Client: A loop serine on my target, a DUF4402 domain-containing protein from Novosphingobium sp., is hydrogen-bonded to the backbone of my antibody Fv's CDR-L3 in the starting model.

The target is: MSEANRHFDQLEQVKMSKINKISALALSGAALAVAQPAYAQSSVDASVAVVNPLTIGSVLSLSFGDIVPGATAGSVTVDTNDTRTASGVTLASNGTTVRSGVVNLSGAGAATFSVAIGGVGGNPVKLTKSDDDAKSMTVDTFKVRVSTDNTETEQTSSIAGALASGAAALYIGGRLNVGASADLPVGEYSTNHTGGNPIQVTVSYN

The starting Fv is: VH: QVQLVQSGAEVKKPGSSVKVSCKASGGTLSKNVVSWVRQAPGQGLEWMGGIFVIFDKTNYAQKFQGRVTITADESSAYMELSSLRSEDTAVYYCATNSYPVPEFVSDYWGQGTLVTVSS VL: DIQMTQSPSTLSASVGDRVTITCRASQNVRKFLAWYQQKPGKAPNLLIYKASTLHTGVPSRFSGSGSGTEFTLTISSLQPDDLATYYCQQVAYIPTFGQGTKVEVK

Predicted structure:
Amino acid sequence: MSEANRHFDQLEQVKMSKINKISALALSGAALAVAQPAYAQSSVDASVAVVNPLTIGSVLSLSFGDIVPGATAGSVTVDTNDTRTASGVTLASNGTTVRSGVVNLSGAGAATFSVAIGGVGGNPVKLTKSDDDAKSMTVDTFKVRVSTDNTETEQTSSIAGALASGAAALYIGGRLNVGASADLPVGEYSTNHTGGNPIQVTVSYN
Amino acid sequence: QVQLVQSGAEVKKPGSSVKVSCKASGGTLSKNVVSWVRQAPGQGLEWMGGIFVIFDKTNYAQKFQGRVTITADESSAYMELSSLRSEDTAVYYCATNSYPVPEFVSDYWGQGTLVTVSS
Amino acid sequence: DIQMTQSPSTLSASVGDRVTITCRASQNVRKFLAWYQQKPGKAPNLLIYKASTLHTGVPSRFSGSGSGTEFTLTISSLQPDDLATYYCQQVAYIPTFGQGTKVEVK
């Protein structure tokens, strides 16, 4: 565009500014006002919704029950429906309940959310022996079931879910990596012992 | 297979309360939502409220808010409806989900409890 | 509360007919929609959940479709045992039922 066109555009902007000021003064009472040629007006609405925060309530631990390690490394898996399976590990029943982890969620209506399961700080989930943190086992291969859909999904990335009436339960399964019996003295192993690393559950609205 | 057995029929006067029980056998309610649904004679189904048993968390339909109280444990659920009116004459069902059916959807239903409110 | 509207309210059909019942939600309920069958004097029976998942033991002539606000229950070839009242239910919010659709013999 030429210099003359730019100068003409500047004069039109000044003219439109004066027209807008006159129109603003008339707007509140001017439904019946005489038309103002050479100006245009519109309105844009704005809105916001304030919603309940997404919160974690009560939590129940993931429990692999009682096990007897084999001569070589193996594994124990607990699924999201409390079913336990093993490879190279003997499963025992000596009073410890087998259970998926359970997380109570509360939030807005039927809002959607994402879930990520892992170890704190991006470190492996780690169970240590109560009196010796050099003795440990790890958990990986997490499975998640969101109660409002009830499909079990193995986590490879974040898991999608939705609340129903502002609530949902998350059921969490996983695979316990069990070393050879020679490396695992008898005792209680927990993420809550010295040197342990717990399961971190991260939830966010979509 | 979970079975839901409800308490027997009741005849009530206007202004009184009724408490209907629902007992689970062959399973537990702990990982379920128990819903209460009523049906007046010749009418459709009406969801009254429900309880997310493991969390002891209740939700009520707006119509019944303030008149209905739902409680539960691992084996039983209860619904109490207060300030009864003749319009509350209905069959009252307890119902629950079972895995893999999602919560609030009901694949198991009690036999129903007739509550008659007569002047 | 979310209003669920079924259409038609009453439907007359012959054995062997294809039957279609619709359910409209007053707002988006995604796929959180179930269908029930009820015969007189009996509790409802679950047919379909998550809009299109057939419940265990339900005959394959029943199918469901839809998402969001519009849903359909289809009976591909009506049988005498299918003469009943049908209800949709949304469970995305505080659960609500449709008013019901009575299927009658022509």

Consultant: All structures and outcomes here are computed predictions, untested by experiment. HC and LC mark the binder's heavy and light chains, and numbering is sequential along each chain, making that serine target S165.

Client: HC F55 rests against target V102, N104 and A169, and LC F32 against target A162. How do you rate HC F55Y/LC F32R?

Consultant: Most likely very harmful to predicted binding, so the starting design remains the incumbent. The mutant cannot be placed reliably on the target. Both replacements add polarity to nonpolar contacts, which may be the trouble, but neither is isolated.

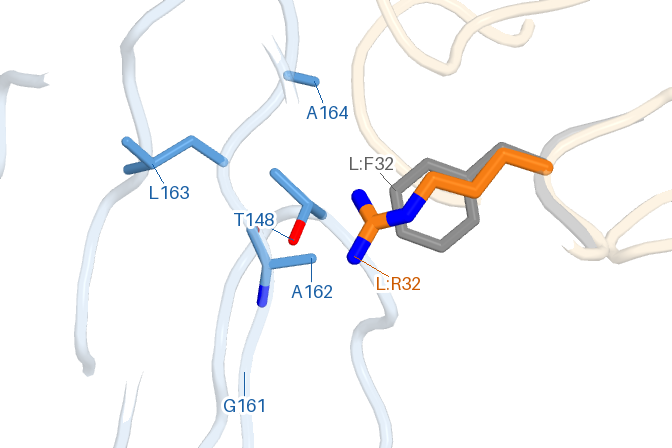
LC F32R is laid onto the earlier pose near target T148, A162 and L163, with the old side chain gray, the new orange and the target blue. Dashes in these pictures mark polar contacts in a single prediction; the discussion ignores those that don't recur across predictions.

Client: HC F104 touches target A164. If HC F104W were the only difference, would binding remain the same?

Consultant: No, it is predicted to increase, and this becomes the incumbent. The tryptophan makes no stable target contact, though HC F52 now reaches target S147. The contacts don't clearly explain the gain.

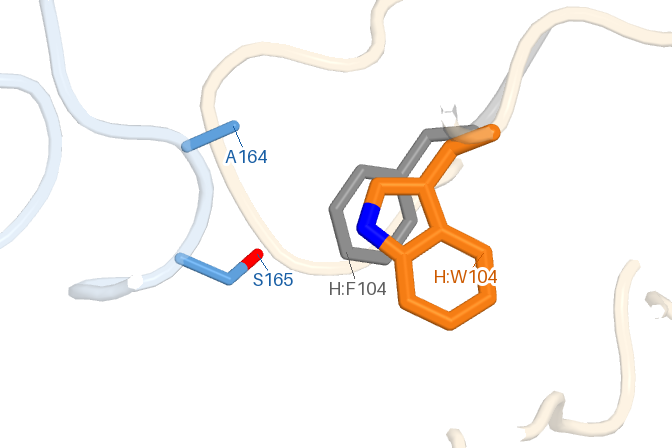
HC F104W is shown beside target A164 and S165.

Client: HC P100 grazes target D149 and N150, HC E103 hydrogen-bonds to target S147 and touches T148, and LC R30 brushes target A110 and T112. Which way does binding move with HC P100N/HC E103T/LC R30A?

Consultant: Downward, in the prediction. HC N100 gains a backbone bond with target N150, but HC T103 keeps only the backbone bond to target S147, and LC K50 loses its bond to the target D149 backbone. The lost hydrogen bonds may outweigh the gains.

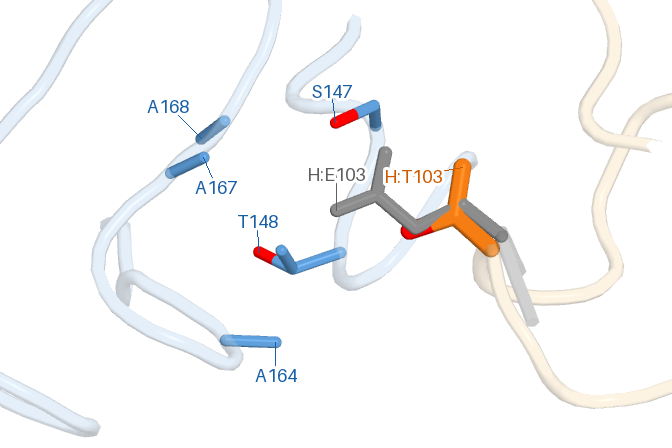
HC E103T is shown near target S147, T148 and A167.

Client: HC F52 touches target S147 and A169, and HC E103 still bonds to target S147. Tell me what HC F52W/E103F does to affinity.

Consultant: It raises predicted affinity, and both replacements carry forward. HC W52 lies on target N104, A168 and A169. HC F103 keeps the backbone bond to target S147 and reaches A169 and Y171. Alanines leave room for broad rings, so the pair probably covers this nonpolar patch better.

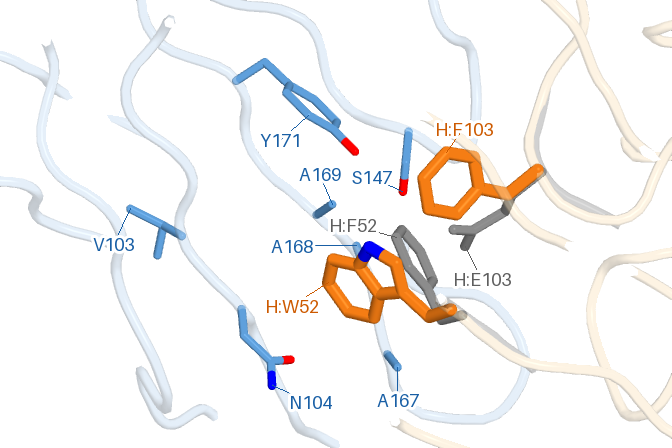
HC F52W/E103F is shown with target N104, S147, A168, A169 and Y171.

Client: HC F55 now contacts target S58, L60, V102 and N104, while LC R30 bonds to the target A110 backbone. Does HC F55M/LC R30K do anything to binding at all?

Consultant: Not really. It is predicted to be about neutral, so the incumbent stays. HC M55 touches target V59 and N104, and LC K30 keeps the hydrogen bond. Each seems to preserve enough of the old chemistry.

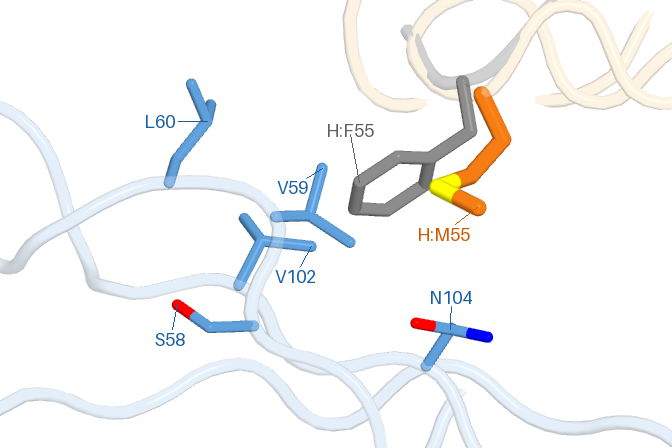
HC F55M is shown among target S58, V59, L60, V102 and N104.

Client: LC Y93 lies against target G109 and A110, and its backbone and that of LC I94 bond to target S165. With HC F55 placed as before, does HC F55M/LC Y93R/LC I94G improve complementarity?

Consultant: Yes, modelled binding improves, giving a new incumbent. HC M55 meets target G57 and N104, LC R93 touches target A110, and LC G94 keeps its backbone bond. HC W52 extends to target L105 and A167, and HC N59 bonds to target S165. Glycine's flexibility may let the interface resettle, though no replacement can take sole credit.

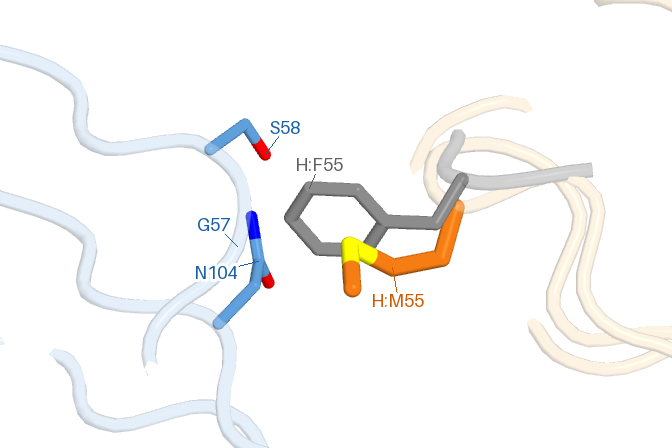
HC F55M is shown near target G57, S58 and N104, with the old binder laid onto the new pose.

Client: HC P102 touches target T148, HC F103 covers target S147 and A167 to A169, and LC R30 bonds to target A110. Rate HC P102L/HC F103I/LC R30F.

Consultant: Very harmful to binding, the prediction says. HC L102 adds contact with target D149 and N150, but HC I103 leaves the alanines and LC F30 loses the hydrogen bond. Uncovering that patch and removing proline's restraint on the loop could both contribute.

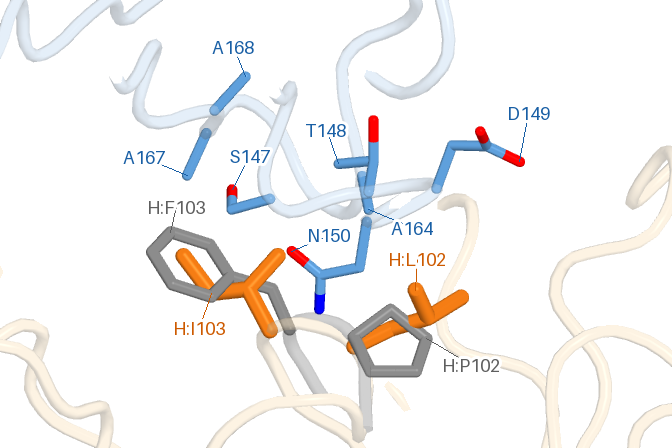
HC P102L/F103I is shown with target S147 to N150, A167 and A168.

Client: HC V33 has no lasting target contact, and HC N59 bonds to the target S165 backbone. With only HC V33I/N59L changed, would binding stay the same?

Consultant: No, it is expected to increase, and this mutant takes over. HC I33 stays off the target and HC L59 merely skims target S165, while HC W104 gains contact with target A167. Better packing among the binder's loops might offset the lost bond, but the contacts leave that open.

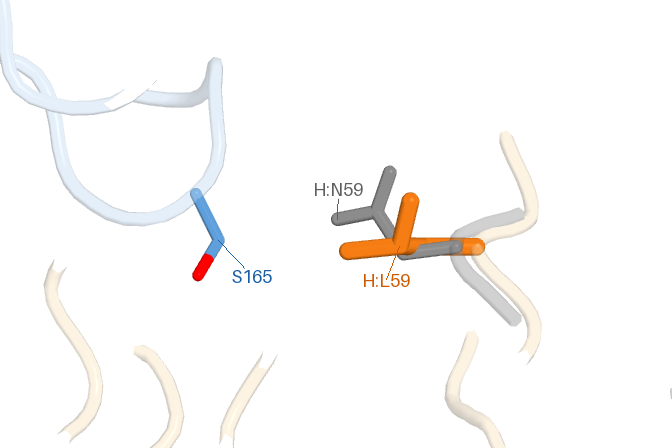
HC N59L is shown beside target S165.

Client: HC F103 covers target S147 and the alanines, and LC R93 touches target A110. What direction does binding take with HC F103Q/LC R93I?

Consultant: Downward: predicted binding deteriorates. HC Q103 adds hydrogen bonds to target S147, A164 and A167 but leaves A168 and A169, while HC W52 loses target N104 and L105. LC I93 touches target G109 and A110. Polar groups pay to shed water, so the new bonds probably cannot replace the ring's packing.

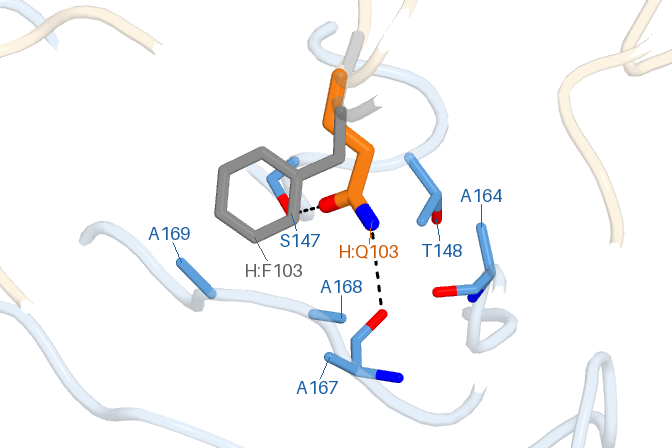
HC F103Q is shown with target S147, A164 and A167 to A169.

Client: HC M55 meets target G57 and N104, HC W104 bonds to target A164 and touches S165 and A167, and LC F32 sits among target A110, T148, A162 and L163. What does HC M55N/HC W104Q/LC F32K do to affinity?

Consultant: It lowers computed affinity sharply, and no dependable bound arrangement emerges. Turning these hydrophobic side chains polar plausibly removes too much packing, though their shares are unknown.

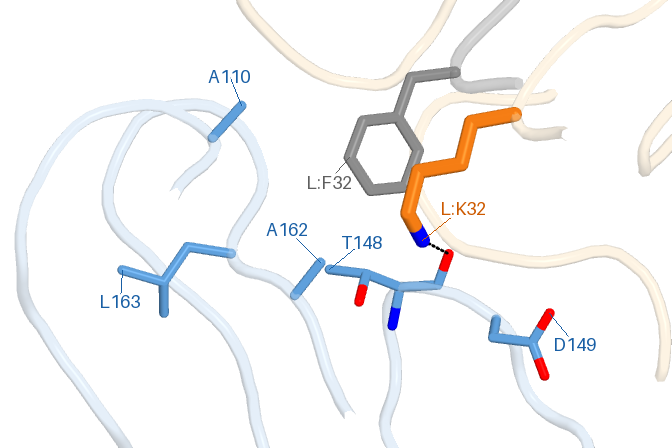
LC F32K is shown among target A110, T148, D149, A162 and L163.

Client: LC K50 forms a salt bridge with target D149, the LC V91 backbone bonds to target S165, and HC F103 still covers the alanines. Does HC F103I/LC K50T/LC V91T affect binding at all?

Consultant: Yes, it is predicted to weaken it. LC T91 preserves the backbone bonds, but LC T50 falls out of contact and HC I103 touches only target S147 and T148. Losing the charge pair and the alanine cover is the likely cost.

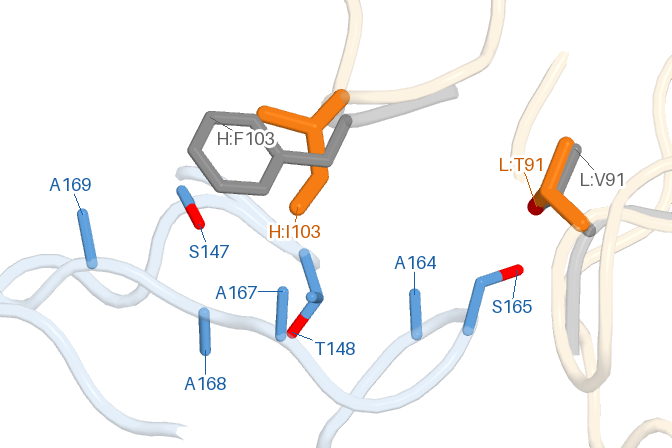
HC F103I/LC V91T is shown with target S147, T148, S165 and A167 to A169.

Client: HC Y99 lies against target N81, R145 and N150, and the LC G94 backbone bonds to target S165. Does HC Y99M/LC G94L improve the fit?

Consultant: No, modelled binding worsens greatly. HC M99 loses target N150, LC L94 only grazes target S165, and the salt bridge from HC K31 to target D82 breaks. A flat ring may suit those planar polar groups better, and leucine may distort the LC loop.

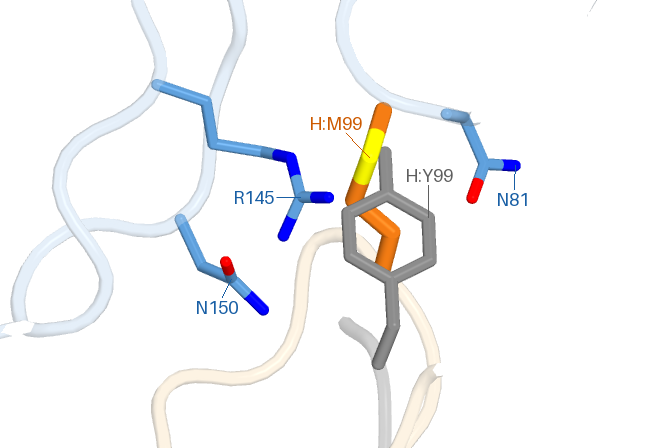
HC Y99M is shown with target N81, R145 and N150.

Client: HC W52 spans target N104, L105 and A167 to A169, while LC F32 contacts target A110, T148, A162 and L163. How does HC W52M/LC F32I rate?

Consultant: Most likely harmful, going by the prediction. HC M52 retains only target N104, and LC I32 just brushes target L163 and A164. These aliphatic side chains apparently cannot span what the rings cover.

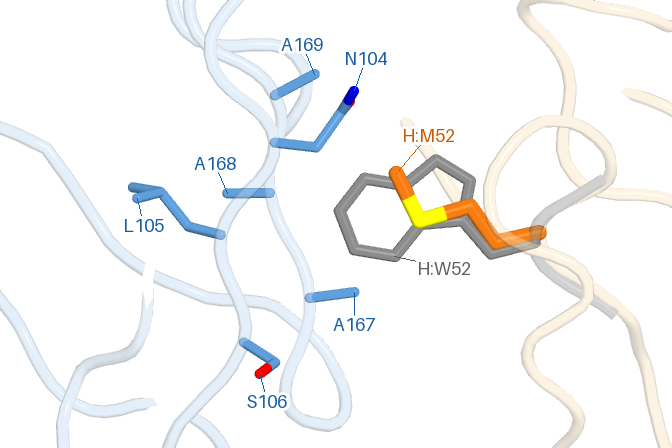
HC W52M is shown near target N104, L105 and A167 to A169.

Client: HC Y99 still touches target N81, R145 and N150, and LC R30 bonds to target A110. Would binding remain the same with HC Y99F/LC R30L?

Consultant: Yes, predicted binding is about the same, and the incumbent stays. HC F99 keeps those contacts, while LC L30 only skims target A110 and A162. This suggests that neither the tyrosine hydroxyl nor the arginine's bond is essential.

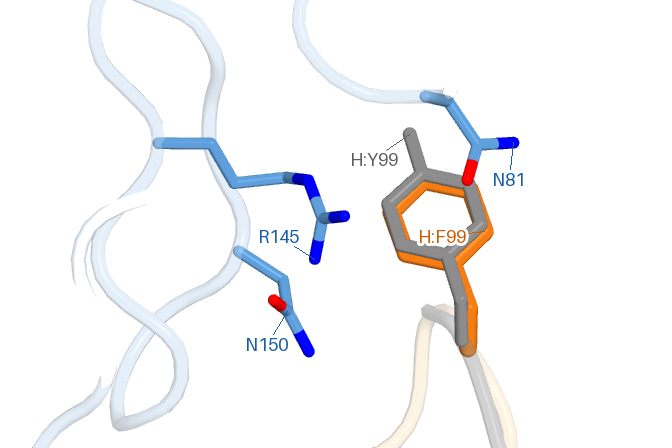
HC Y99F is shown with target N81, R145 and N150.

Client: Which design is best overall?

Consultant: The one carrying HC V33I/F52W/F55M/N59L/E103F/F104W and LC Y93R/I94G. It is predicted to bind far better than the start, with a confidently modelled interface.

Its sequence is: VH: QVQLVQSGAEVKKPGSSVKVSCKASGGTLSKNIVSWVRQAPGQGLEWMGGIWVIMDKTLYAQKFQGRVTITADESSAYMELSSLRSEDTAVYYCATNSYPVPFWVSDYWGQGTLVTVSS VL: DIQMTQSPSTLSASVGDRVTITCRASQNVRKFLAWYQQKPGKAPNLLIYKASTLHTGVPSRFSGSGSGTEFTLTISSLQPDDLATYYCQQVARGPTFGQGTKVEVK

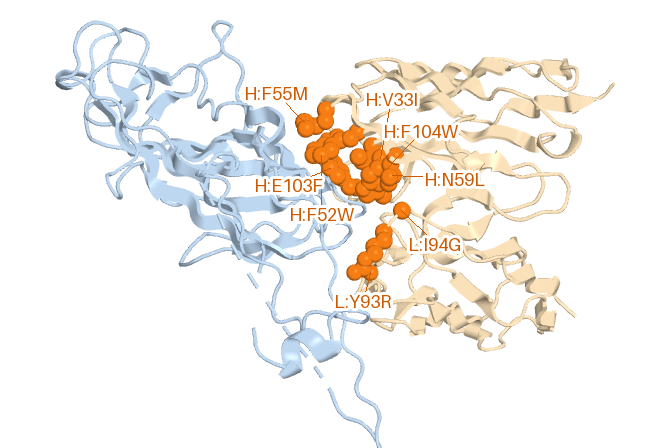
The whole final complex shows the target in pale blue, the binder in pale orange and the side chains changed from the start as orange spheres.

Client: So what does this target want from a binder?

Consultant: The predictions favor broad aromatic side chains over its small residues: HC W52 and F103 on the target A167 to A169 patch, HC W104 beside target A164, and LC F32 by target A162. Among the replacements, only HC F104W is tested alone, so the rest is inferred from combinations.

They also favor a ring at HC 99, lysines at HC 31 and LC 50 facing target D82 and D149 respectively, and backbone hydrogen bonds to target S147, N150 and S165, with glycine at LC 94. HC 55 accepts phenylalanine or methionine, HC I33 and L59 help as a pair, and LC 30 appears tolerant. They argue against a positive charge at LC 32, and against trading the central rings for aliphatic or polar side chains, even ones that add hydrogen bonds.